Substitutions in a nanobody against an exosome protein from Euryarchaeota

The target, an exosome protein from Euryarchaeota: MNPFGIAWIQIETFSHATEDIEKVKSLLSKFFSFEVTYNINKTYGHFGNEINIVTVELSRNKEIKDFISNFISIIDKAHVLETLERRLDEDGILFVRMNKERVYNDDFTIDDNGDILISMKFVTYPKSREKVIENGKLLFSN

The starting nanobody, numbered sequentially rather than by an antibody scheme: QVQLVETGGGLVQPGGSLRLSCTASGFSLRRFTTTWYRQAPGKQRELVAVIIFANDETNYTDSVRGRFTISRDNTKNMVYLQMNSLKPEDTAVYYCNVAPAKSWGQGTQVTVSS

Modelled complex:
């Protein structure tokens, strides 16, 4: 168990046929200080209507720890704290969204209508929503 | 661990309709991208439809575009695949998937036969 009580982290985005998939991978790589596997899932079509779903999944404790160290250094922690309970669902999953174009330009501003989805699964033993919220608060409090 | 449950399959005549349902055991599907796949005998599993976390944008493979509709109902924790104007070529086992899931569900059989 990593010290944050996080079982997995997932980052997802998508690209339409006209977007350069390598640019999408490049912007996602800014969240990681280590090499990751990019999973790409495609709809197929003609006339440029395809969509690529691009995901990175972290479940190893070292990767989660390294991701979190970078993430809390770039995100507006106060904003996450103010909105924490709204961002944690009934399954203990924290959601943060960002905008691809902004991230490409090194702007990691939270955008709740953004096209990047960052999800983190908090777990406690025994299961407790109150403990999950407490762990989230500790994570985003300096 | 996320376990997916697909329901709503059955035997239907060409031109008929079916609605498939996807839910996850102990997991809320809202805010996640959900994908429907199908696998016909002797063929590779293929993506059929997707509903994306961002504003529920949808997309479809061309063979079903205009006939199938993916949608979600967050109050029921369901993602649906409405299949209209069914053809024999749509005969397959249908599966749903979400990115956190590491394994496939059992799927639901759709058979289109006269």

All structures and binding effects here are computed, not measured, and could be mistaken.

1. R30L + N55M. In CDR1, Arg30 forms a salt bridge with target Glu90, while Asn55 in CDR2 has no steady partner. The predicted effect on affinity is detrimental. Leu30 finds no lasting contact and Met55 only grazes target Phe14, so the pair probably gives up a charge interaction for little in return. The starting design remains the baseline.

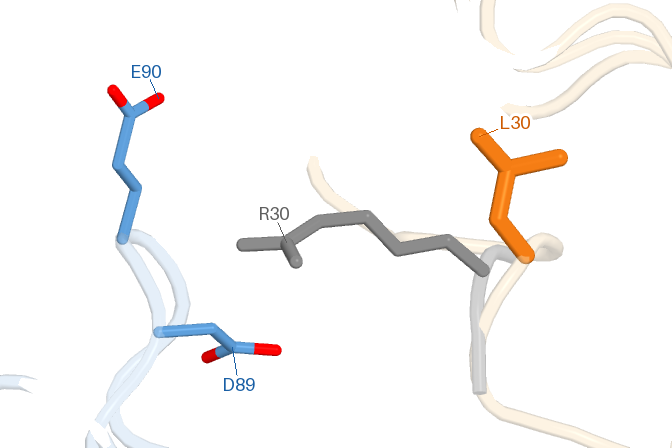
R30L beside target Asp89 and Glu90, with the old side chain gray, the new one orange and target residues blue. These views use one predicted model apiece and draw its polar contacts as dashes; the discussion ignores those that don't recur across predictions.

2. F27D. Phe27 in CDR1 rests against target Ile93. With F27D, the modelled complex seems far more loosely bound. The variant has no reliable placement, but aspartate would replace a hydrophobic contact with a negative charge near target Asp89 and Asp91, a likely double penalty.

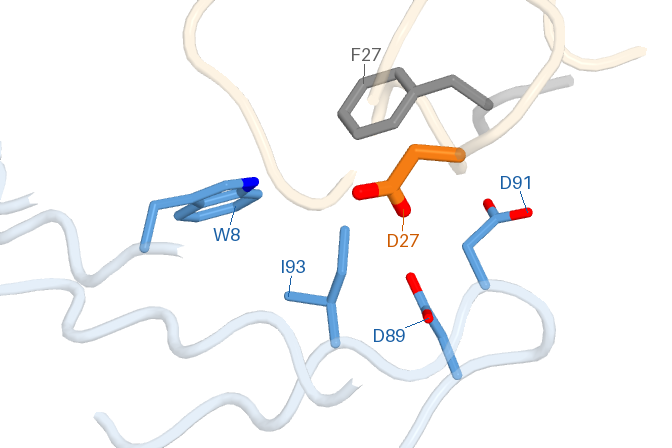
F27D laid onto the baseline pose, with target Trp8, Asp89, Asp91 and Ile93.

3. F27H + V50N. Phe27 again gives up its place on target Ile93, and Val50 in CDR2 only brushes target Thr43 and Ile53. There is reason to expect that this pair makes binding weaker. His27 lies against target Trp8 instead, and Asn50 hydrogen-bonds to target Thr43, but binder Ser28, Tyr37 and Glu57 lose their hydrogen bonds to the target. Together with trial 2, this suggests that position 27 prefers a nonpolar ring, although V50N may share the cost.

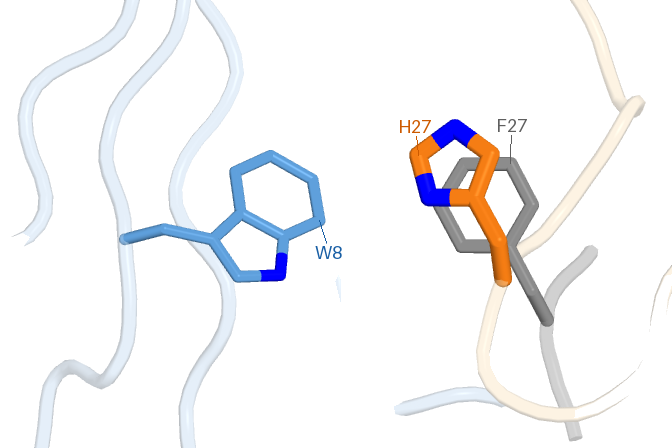
F27H beside target Trp8, with the old binder laid onto the new pose.

4. T35D + I52Q. Thr35 in CDR1 just reaches target Asn41, whereas Ile52 in CDR2 sits on a hydrophobic patch formed by target Phe14, Ile51 and Ile53. For this variant, the predicted affinity declines sharply, and no dependable pose emerges. Putting a polar amide on that patch is a plausible cause, though the added charge at position 35 could also contribute.

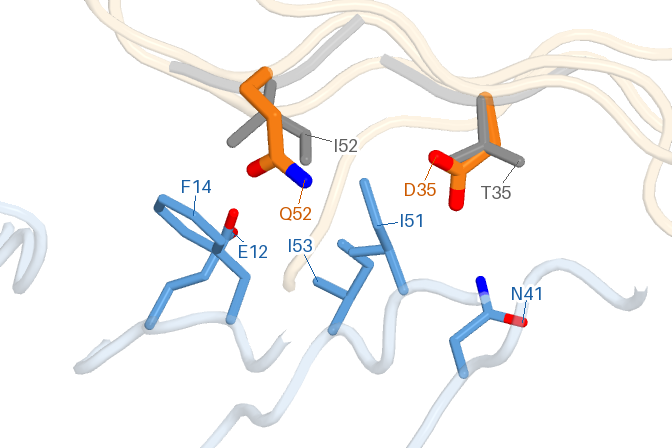
T35D + I52Q laid onto the baseline pose, with target Glu12, Phe14, Asn41, Ile51 and Ile53.

5. G26N + A54L. Gly26 in CDR1 skims target Asp91, and Ala54 in CDR2 touches target Phe14. The prediction is a better binder, and the pair enters the baseline. Asn26 still only skims Asp91, while Leu54 keeps Phe14 and extends to target Asp115. Binder Pro100 also picks up target Gln10. The extra surface covered by leucine is the likelier explanation, but neither substitution is tested alone.

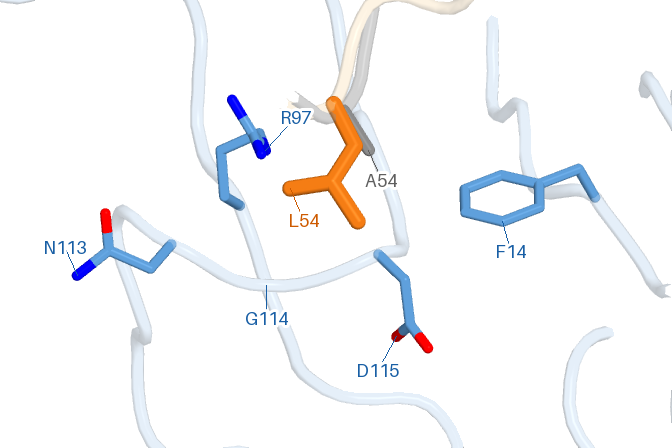
A54L among target Phe14, Arg97, Asn113, Gly114 and Asp115.

6. R31F + T33Y. Both sites are in CDR1, where Arg31 leans on target Phe95 and Thr33 hydrogen-bonds to target Glu12. Set against the baseline, this variant is predicted to be a much weaker binder. Its position on the target is uncertain. Tyrosine may be too large to reproduce threonine's short hydrogen bond, and Phe31 adds another rigid ring to accommodate.

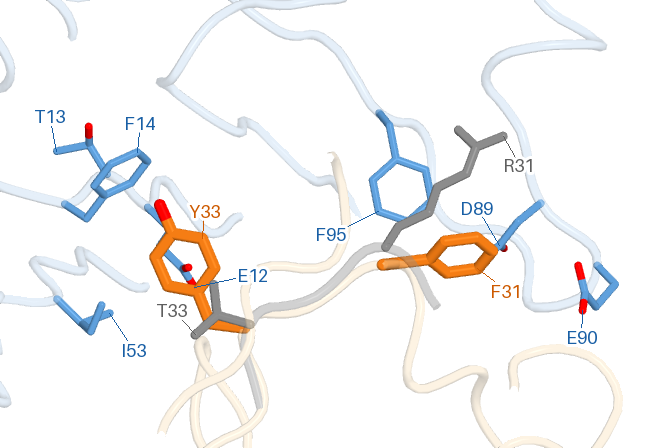
R31F + T33Y laid onto the baseline pose, with target residues including Glu12, Phe14, Glu90 and Phe95.

7. T33N + V50I. Thr33 supplies the hydrogen bond to target Glu12, and in this baseline Val50 rests on target Ile53. The expected effect on affinity is strongly detrimental, with no trustworthy pose to inspect. Both substitutions look mild, so the fit here may be exacting. This trial and the previous one both remove Thr33, which points to its hydroxyl and compact shape, though each carries another substitution.

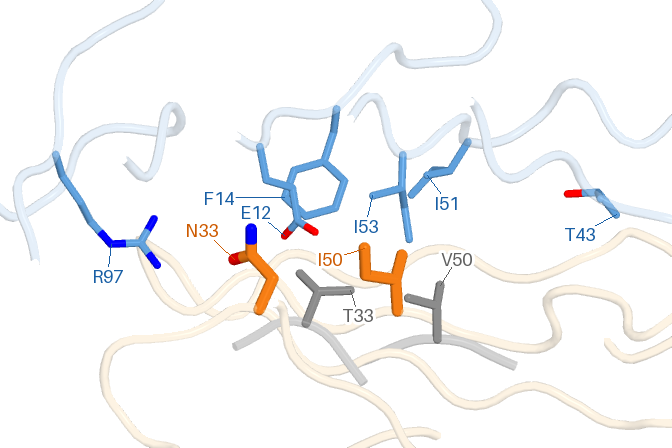
T33N + V50I, with target residues including Glu12, Thr43, Ile51 and Ile53.

8. N59T. Asn59 in CDR2 lies against target Thr43 and Ile51, hydrogen-bonding to Thr43 and to the backbone of target Asn49. With N59T, the modelled complex seems more loosely bound. Thr59 keeps the Thr43 bond, and binder Tyr60 gains a backbone hydrogen bond with target Tyr44, but the Asn49 bond goes. Binder Ile52 also slips off target Ile51, and binder Phe53 off target Phe14. In this pose, those losses apparently outweigh the gain.

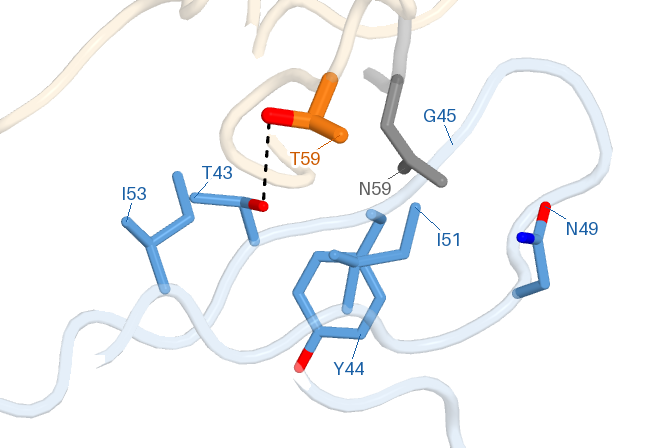
N59T among target residues including Thr43, Tyr44, Asn49 and Ile51.

9. P100F. Pro100 in CDR3 sits against target Trp8 and Gln10. P100F is expected to make binding weaker. Phe100 keeps both partners and adds backbone hydrogen bonds to target Gln10 and Glu57, while binder Asp62 loses its bond to target Asn49. The contacts do not readily explain the result; proline may help by stiffening the short loop.

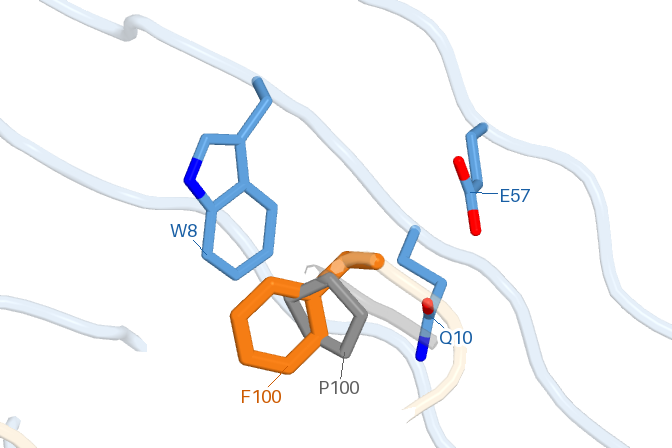
P100F beside target Trp8, Gln10 and Glu57.

10. N55L + A99L. Asn55 has no steady partner, and Ala99 in CDR3 makes only glancing contact with target Gln10, Glu12, Thr55 and Glu57. For this variant, the computed affinity improves, and it becomes the baseline. The nanobody shifts on the target, with Leu55 settling on target Phe14 and Ile51, and Leu99 on target Asn41 and Ile53. Binder Ile52 leaves Phe14 in the move. Two underused positions now cover the hydrophobic patch, which probably accounts for the gain, though their shares cannot be separated.

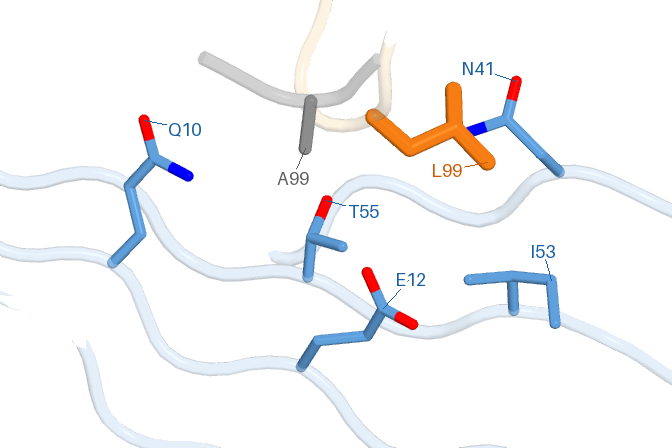
A99L among target Gln10, Glu12, Asn41, Ile53 and Thr55.

11. L54I + L99G. Leu54 is now nestled against target Glu12 through Phe14 and Asp115 through Leu117, and Leu99 covers target Asn41 and Ile53. The prediction is a much worse binder. Ile54 retains part of its site and gains a backbone hydrogen bond to target Arg97. Gly99 loses both of leucine's partners, and neighbouring Pro100 lets go of target Gln10, Thr55 and Glu57 for Trp8. Glycine likely leaves a gap and loosens CDR3, while isoleucine's different branching may add to the loss.

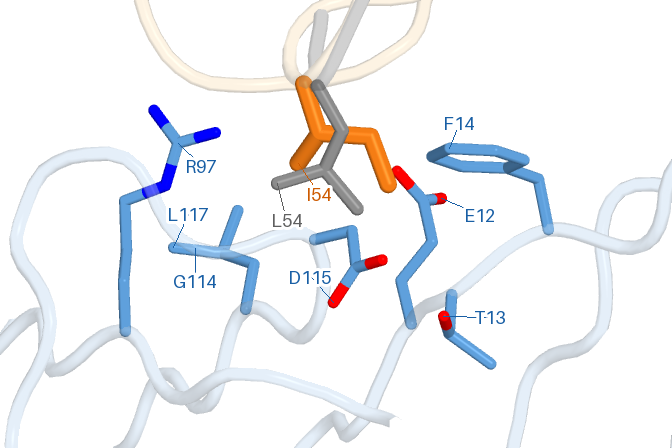
L54I among target residues including Glu12, Phe14, Arg97, Asp115 and Leu117.

12. S28Y + F53Y. Ser28 in CDR1 makes a backbone hydrogen bond to target Asp91, and Phe53 in CDR2 rests on target Leu117. Compared with the baseline, the variant is predicted to bind far more weakly. It cannot be placed with confidence, so the cause is open. Tyr28 may crowd the target's acidic loop, or the new hydroxyl on Tyr53 may be buried without a partner.

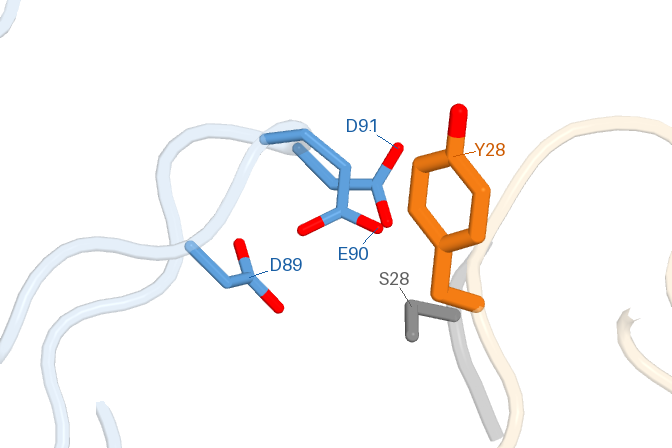
S28Y laid onto the baseline pose, with target Asp89, Glu90 and Asp91.

13. S28T + L55D. Ser28 holds target Asp91 through a backbone hydrogen bond, and Leu55 covers target Phe14 and Ile51. The predicted effect on affinity is detrimental. Thr28 hydrogen-bonds to target Asp89 and Asp91, but binder Arg30 loses its salt bridge and binder Phe32 moves off target Trp8 and Ile93. Asp55 makes no lasting contact, as one would expect of a carboxylate facing a hydrophobic patch. Either the rearranged CDR1 or the uncovered patch could be responsible.

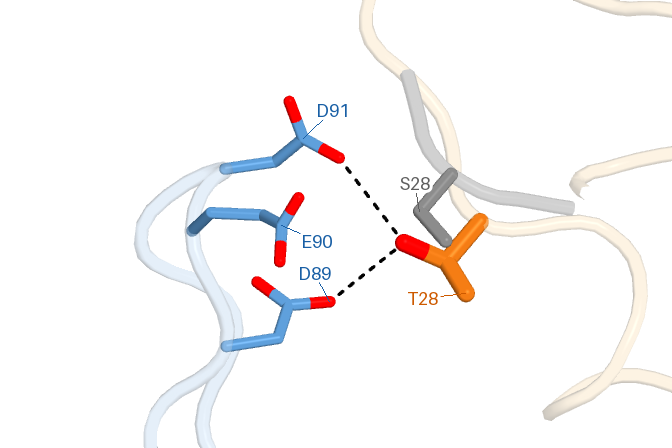
S28T beside target Asp89, Glu90 and Asp91.

14. N59T. In the shifted pose, Asn59 lies along target Tyr44 and Gly45 and hydrogen-bonds to the Tyr44 backbone. With N59T, the modelled complex seems more tightly bound, and the substitution is kept. Thr59 preserves that packing and hydrogen-bonds to target Thr43, while binder Tyr60 pairs backbone to backbone with Tyr44. The same substitution scored against the design in trial 8, but this time there is no bond to target Asn49 to forfeit, and the CDR2 hydrophobic contacts survive. Its value appears to depend on the pose.

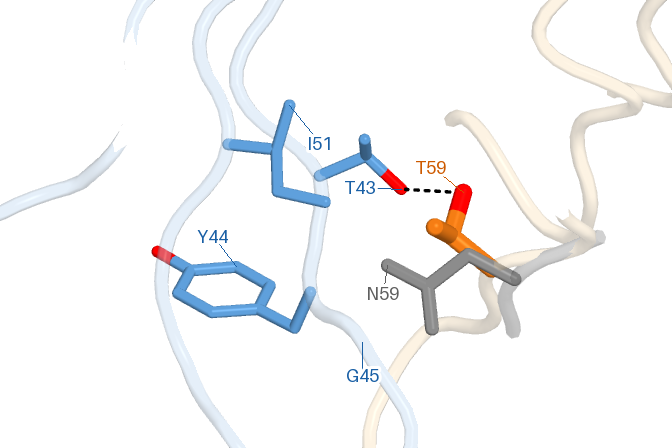
N59T among target Thr43, Tyr44, Gly45 and Ile51.

15. R31M + L99I. Arg31 leans on target Phe95, and Leu99 on target Asn41 and Ile53. This pair is expected to make binding neither stronger nor weaker, so the baseline stands. Met31 and Ile99 keep the same partners. Binder Leu55 gains target His16, while Tyr60 loses its backbone bond. Position 31 probably contributes through a long, flexible chain more than through charge, and position 99 seems to accept either branched hydrophobe.

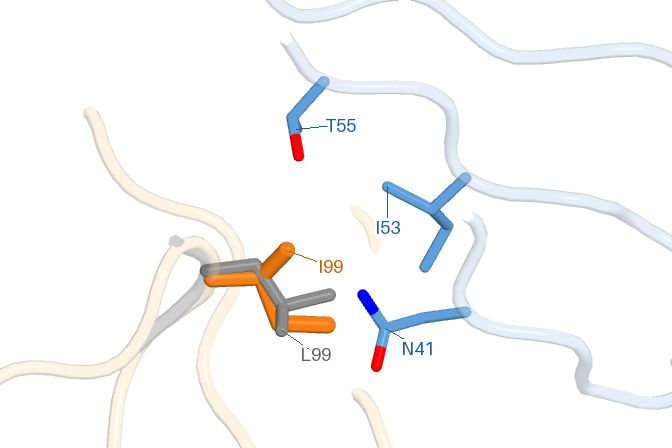
L99I beside target Asn41, Ile53 and Thr55.

The best design is the one from trial 14, carrying G26N + A54L + N55L + N59T + A99L. It has a confidently modelled interface and is predicted to bind far better than the start.

Its sequence: QVQLVETGGGLVQPGGSLRLSCTASNFSLRRFTTTWYRQAPGKQRELVAVIIFLLDETTYTDSVRGRFTISRDNTKNMVYLQMNSLKPEDTAVYYCNVLPAKSWGQGTQVTVSS

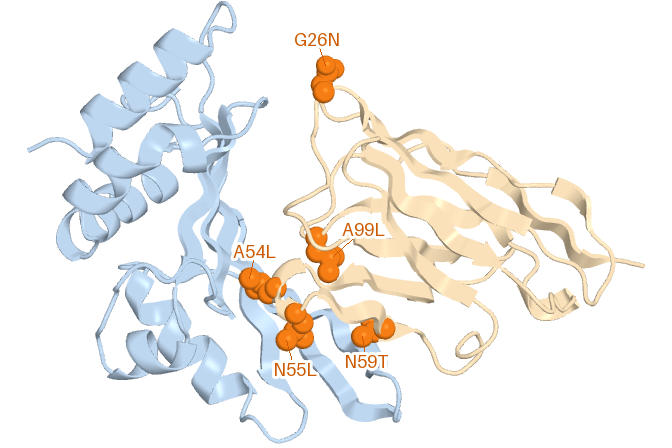
The final complex, with the target pale blue, the binder pale orange and the side chains that differ from the start as orange spheres.

For this target, the predictions favor hydrophobic coverage of the strands, held in register by polar contacts. Binder Ile52, Leu54, Leu55 and a leucine or isoleucine at 99 cover the patch around target Phe14, Ile51 and Ile53, with Phe53 and Leu54 reaching target Leu117. On the patch formed by target Trp8, Ile93 and Phe95, the favored binder residues are phenylalanines at 27 and 32 and a long, flexible side chain at 31.

The polar contacts worth preserving join binder Ser28 to target Asp91, Arg30 to target Glu90, Thr33 to target Glu12, and Lys102 to target Gln10 and Glu57. Proline is preferred to phenylalanine at binder position 100, and threonine at 59 helps along target Thr43 to Gly45 only in the shifted pose.

The predictions argue against polar or acidic side chains at binder positions 27, 52 and 55, glycine at 99, extra bulk at 28 and 33, and disturbing Val50, although most of that evidence comes from paired substitutions. A new hydrogen bond is no assurance of better predicted binding when existing packing is lost to make it.